# Shaping a minibinder against YbeY

The starting design is a helical, 93-residue minibinder set against endoribonuclease YbeY from an unclassified Desulfotomaculum.

Target sequence: MPVYVSSFLEPGANNEEELVRVTVEAVREVLSWGKASDLAEVSVVFVSEEYIQYLNNLYRKVDSPTDVLAFAMQEGESLVSMEEELILGDVIIALAVAEKQSVEQGHSLEQEVACLVVHGVLHLLGHDHQTDEEETTMREIEKEILEKLGWNVA

Starting binder sequence: SEEERDAARYERLYAEYFRARREKKLIQAIQALRRQGRIAIKTGDLEAVERLQRMLQEYVEEFGEGSDDAMALAQMVIGELENEARKRKLERQ

Predicted structure:
């Protein structure tokens, strides 16, 4: 399962090696949980608040920052490649927002990133939380996955 | 070798891009350039990164505002390519 992790942030701004490791592990756990193809491709990108706000406006028409943006491929646009990896989509994370949230929640930045990655990849797999029932189910799944990754979820 | 496989894949992705572009499959065309960009980044080919960025910018101008999803993806890929080009120039200083 190809997992691409990249950063638009200045080099050396954070503990990049640890964040990459946590991110790859989280993506792979969600894909395993969802029984995704071995060819499934996911990209995770760390960006600034300003950049994610820009993308959020383009993608969702919401001109505000967010902590995570999941950019799923539309059905029929290239979800299946007979020759190469199946692109599920992208998870975009505003690292500065994740830092603020980790302080508010009382857990490490690494745990917060894992939470956002799990949430984003579940969206790429087609899980949604438009109804109260869907939201409750998704949160239960997120908790299960995070606990398997070794995070102490309250 | 891995280098030969990467080069063959890079050329195949050119064909895929032009086919998808001709067929007006916006997402497929953009993803082909993105995958070429990942090869160029892996191999440290700054000239290729900059060329792919220009190709994608020109393609965005060609397809215009026809699809919000395609525009968002294209802008993210342009950002990835721009960021890599910037990192490489800083390393040379």

On binder helix 2, Arg34 forms a salt bridge with target Asp90, while Arg35 and Arg38 pair with target Glu41. Binder helix 4 lies across a largely hydrophobic patch that includes target Phe8, Leu58, Tyr59, Phe71 and Ile92. All structures and outcomes here are computed predictions, not measurements.

## Variant 1

What does Arg34→Val/Arg38→Lys/Leu73→Asp do to the binder?

Predicted affinity decreases sharply, and no reliable complex emerges. The arginines had paired with target Asp90 and Glu41, and Leu73 lay near target Asp90. Disrupted salt bridges and charge repulsion are plausible causes, though their effects cannot be separated.

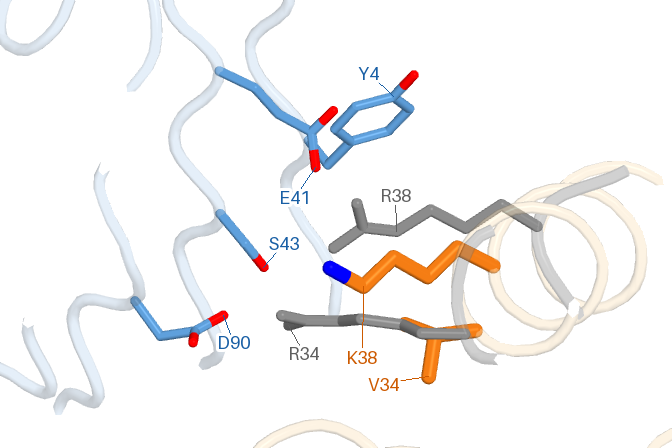
Arg38→Lys and Arg34→Val are overlaid on the earlier pose, with old side chains gray, new ones orange and target Tyr4, Glu41, Ser43 and Asp90 blue. These views use one predicted model apiece and draw its polar contacts as dashes; the text follows the consensus of the predictions, so the two can differ.

## Variant 2

How does Gln75→Lys/Arg86→Lys/Lys87→Ile fare?

The calculation strongly disfavors it. Originally, Gln75 hydrogen-bonds to target Tyr51 through backbone, Arg86 pairs with target Glu10, and Lys87 grazes target Ser7. The variant cannot be placed reliably, leaving the cause unclear.

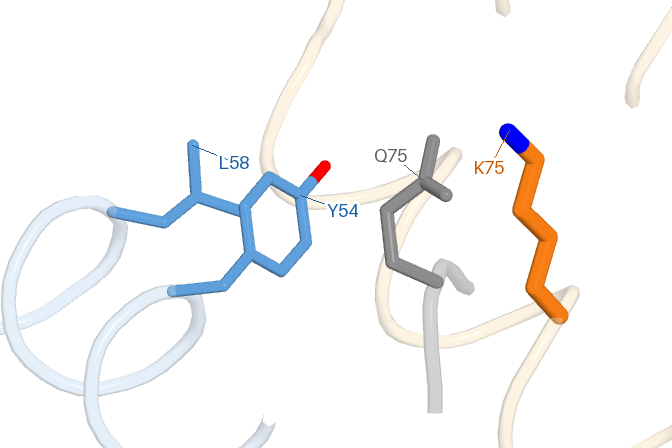
Gln75→Lys appears beside target Tyr54 and Leu58.

## Variant 3

What follows from Ala72→Met alone?

Predicted affinity decreases, and the binder's placement becomes uncertain. Alanine sits against target Tyr59 and Phe71, where a longer side chain probably lacks room.

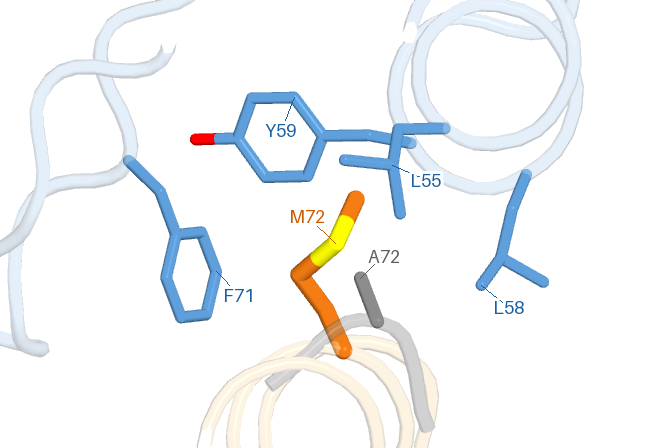
Ala72→Met is shown with target Leu55, Leu58, Tyr59 and Phe71.

## Variant 4

Does Arg34→Lys/Glu65→Pro/Glu80→Met help or hurt?

It is heavily disfavored by the calculation, with no dependable pose. Previously, Arg34 bonded to target Ser43 and Asp90, Glu80 touched target Phe8, and loop residue Glu65 had no steady contact. Lysine keeps the charge but may not reproduce arginine's hydrogen bonds, although the other replacements could also contribute.

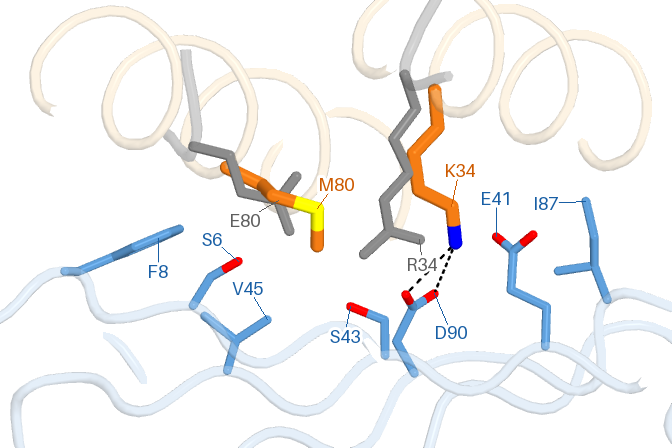
Glu80→Met and Arg34→Lys appear with target Ser6, Phe8, Ser43 and Asp90.

## Variant 5

What is the effect of Ala72→Tyr?

A large decrease in predicted affinity follows, without a trustworthy pose. Aromatic rings can stack, but this result and the methionine variant suggest that the space beside target Tyr59 and Phe71 suits something small.

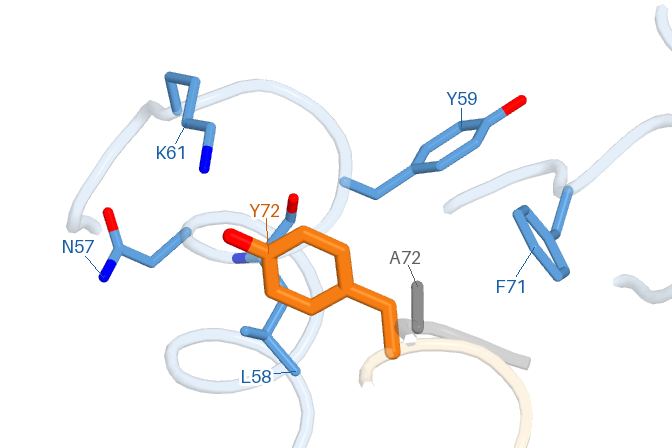
Ala72→Tyr is overlaid on the earlier pose near target Leu58, Tyr59 and Phe71.

## Variant 6

How does the design respond to Asn83→Gln?

Predicted affinity is essentially unchanged, so asparagine stays. It contacts target Phe8 and hydrogen-bonds to the target Ser7 backbone, whereas the longer glutamine only brushes Ser7. New contacts from binder Gln28 and Gln31 to target Ser78 and Met73, respectively, may compensate.

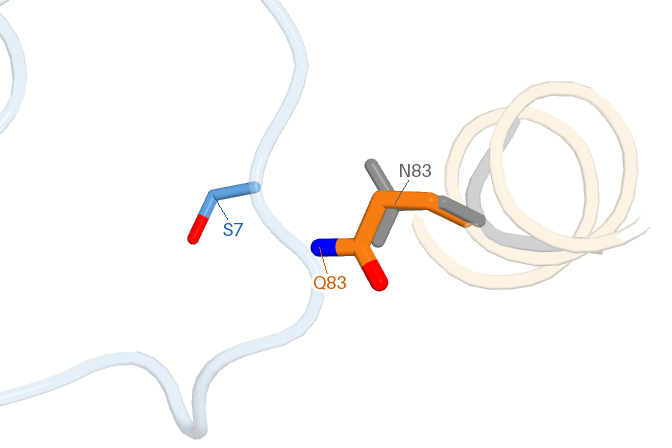
Asn83→Gln appears near target Ser7, with the old binder overlaid on the new pose.

## Variant 7

What happens with Asp68→Val?

Predicted affinity decreases greatly, and the complex is no longer convincingly modelled. Valine cannot form aspartate's salt bridge with target Lys61, suggesting that this pairing matters. The starting design remains the best design so far.

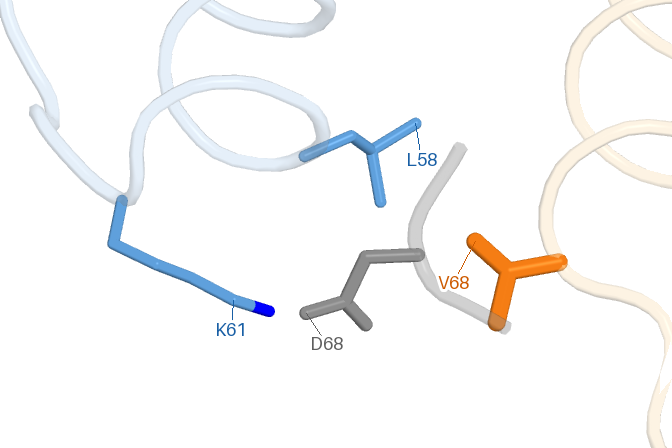
Asp68→Val is overlaid on the earlier pose beside target Leu58 and Lys61.

## Variant 8

What does Gly79→Asp change?

Predicted affinity increases greatly, making this the best design so far. Glycine scarcely reached target Phe8 and Tyr51. Aspartate rests against both and hydrogen-bonds to Tyr51, probably filling a gap while giving the tyrosine hydroxyl a partner.

Elsewhere, binder Gln31 gains a hydrogen bond to target Asp90, and binder Lys25 meets target Glu77. Binder Arg34 and Gln75 lose their hydrogen bonds to target Ser43 and Tyr51. Asp79 carries forward.

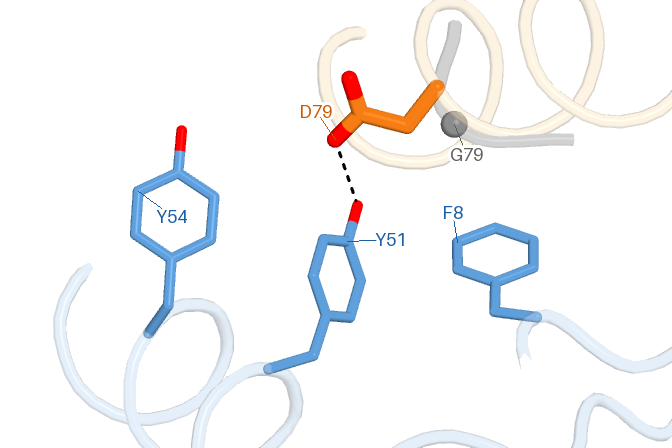
Gly79→Asp is shown with target Phe8, Tyr51 and Tyr54.

## Variant 9

How does adding Glu16→Arg/Arg35→Asp/Glu84→Arg turn out?

The calculation strongly disfavors it and finds no reliable placement. Both glutamates had little target contact, but Arg35 paired with target Glu41 and lay against target Ile87. An aspartate there may repel Glu41, though this variant does not isolate that effect.

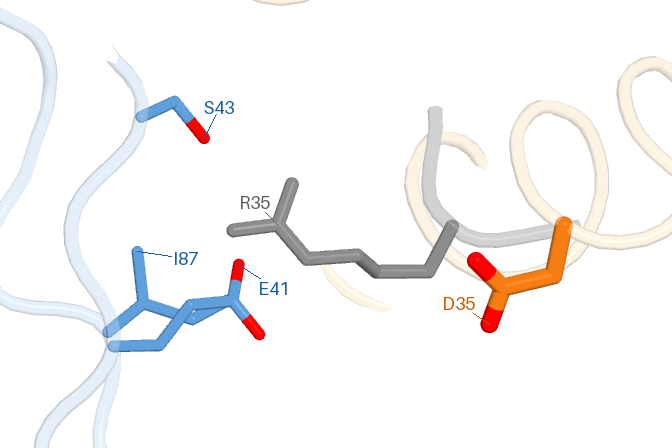
Arg35→Asp is overlaid on the earlier pose near target Glu41, Ser43 and Ile87.

## Variant 10

What comes of Ala20→Leu/Asp69→Gln/Met76→Leu?

Predicted affinity increases, and all three replacements join the best design so far. Gln69 keeps the contact with target Tyr59 and adds a hydrogen bond to the target Ala72 backbone, which its amide can donate and aspartate cannot. Leu76 retains target Ile92 while exchanging Val45 and Leu55 for Phe8 and Phe71, so its branched shape may suit those rings. Position 20 has no steady contact before or after. The credit belongs to the set.

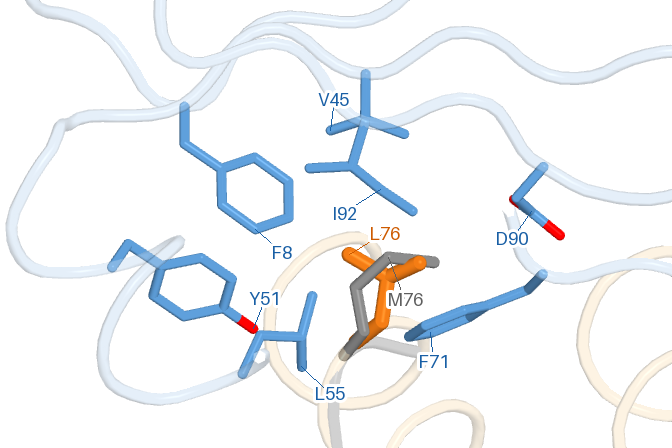
Met76→Leu appears among target Phe8, Val45, Leu55, Phe71 and Ile92.

## Variant 11

Where does Arg34→Gln/Tyr59→Leu/Gln69→Lys/Asn83→His leave the binder?

It is disfavored by the calculation. Lys69 and His83 preserve their predecessors' contacts, and binder position 59 stays off the interface. Gln34 reduces the salt bridge with target Asp90 to a hydrogen bond. That lost charge is a plausible cause, although contacts also shift elsewhere.

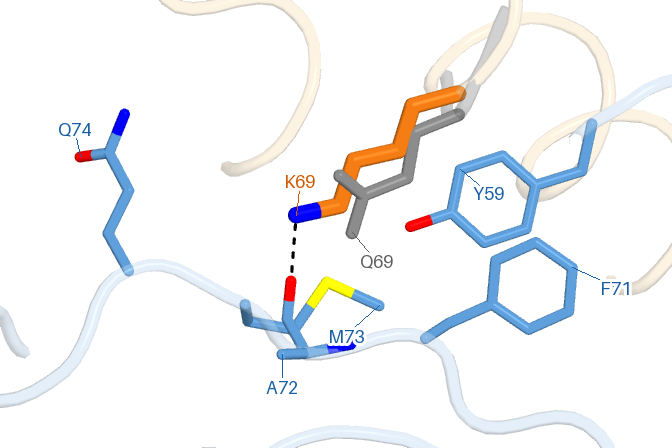
Gln69→Lys is shown with target Tyr59, Phe71 and Ala72.

## Variant 12

What is the result of Ser67→Asn?

Predicted affinity holds about level, so serine stays. Neither side chain makes a lasting target contact from this binder loop.

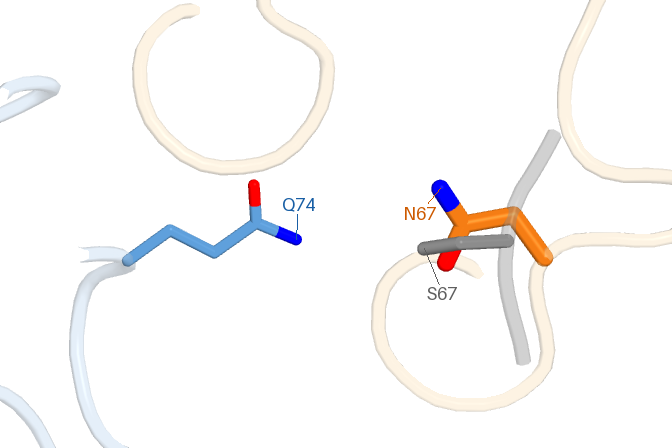
Ser67→Asn appears with target Gln74.

## Variant 13

How does Ile27→Arg/Gln31→Trp/Leu76→Tyr/Lys87→His compare with the best design so far?

Its predicted affinity decreases. Arg27 trades contact with target Met73 for a hydrogen bond to the target Ala72 backbone. Trp31 spreads over target Phe71, Met73 and Ile87 but loses the hydrogen bond to target Asp90, which now bonds to binder Tyr76. His87 lets go of target Ser7, and binder Gln69 and Glu80 also lose hydrogen bonds. The added bulk may displace helix 4.

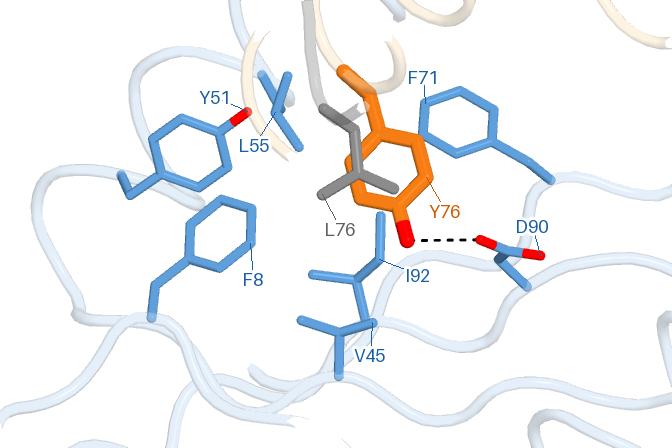
Leu76→Tyr is shown among target Leu55, Phe71, Asp90 and Ile92.

## Variant 14

What does Gln31→Tyr/Gln57→Arg/Gly64→Pro/Gln75→His do?

The calculation favors it, and all four replacements enter the best design so far. Tyr31 keeps the hydrogen bond to target Asp90 and contact with Ile87 while also reaching target Met73. A ring tipped with a hydroxyl plausibly suits this mixed surface. His75 lies against target Tyr54 and Leu58 as glutamine did, and binder positions 57 and 64 still make no steady contact. Binder Arg34 regains target Ser43, and binder Leu76 reaches target Leu55. No single replacement can be credited.

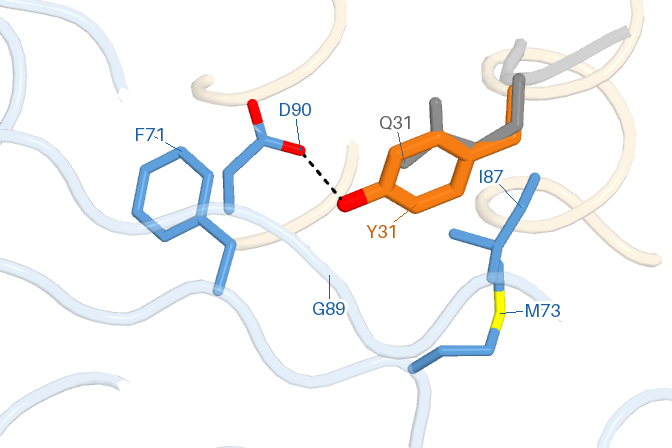
Gln31→Tyr appears beside target Met73, Ile87 and Asp90.

## Variant 15

How does Arg9→Lys/Arg35→His/Ala72→Trp fare?

Predicted affinity decreases, so the variant is dropped. Lys9 loses the salt bridge to target Glu83. His35 offers a hydrogen bond to target Glu41 in place of salt bridges to Glu41 and Glu85. Trp72 reaches target Leu55 and Ile92 but leaves Leu58 and Tyr59, and binder Asp68 and Gln69 also lose that tyrosine. Both lost charge pairing and crowding may contribute.

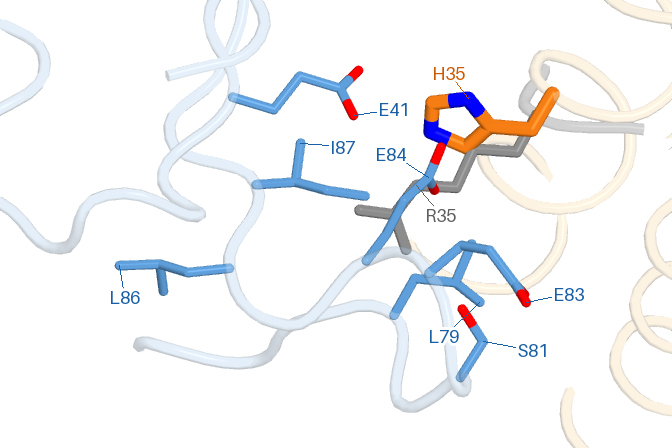
Arg35→His is shown with target Glu41, Glu83 and Ile87.

## What this target wants from a binder

The overall best is variant 14, with predicted affinity far above the start. It carries Ala20→Leu/Gln31→Tyr/Gln57→Arg/Gly64→Pro/Asp69→Gln/Gln75→His/Met76→Leu/Gly79→Asp.

Final binder sequence: SEEERDAARYERLYAEYFRLRREKKLIQAIYALRRQGRIAIKTGDLEAVERLQRMLREYVEEFPEGSDQAMALAHLVIDELENEARKRKLERQ

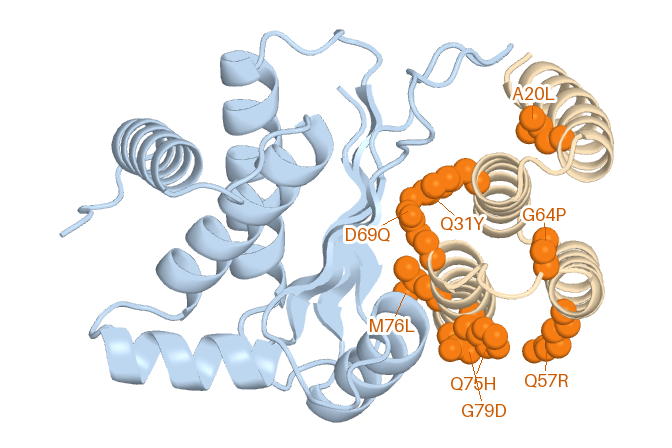
The final complex shows the target in pale blue and the binder in pale orange, with side chains that differ from the start as orange spheres.

On binder helix 2, the predictions favor keeping arginines at 34, 35 and 38, facing target Asp90, Glu85 and Glu41. On helix 4, single replacements support aspartate at 68 for target Lys61, a small alanine at 72, and aspartate at 79 for target Phe8 and Tyr51. Evidence from combined replacements also favors tyrosine at 31, a hydrogen-bond donor at 69 and a medium-sized hydrophobic residue such as leucine at 76. The predictions argue against removing or reversing the paired charges and against enlarging position 72, and more tentatively against pairing tryptophan at 31 with tyrosine at 76.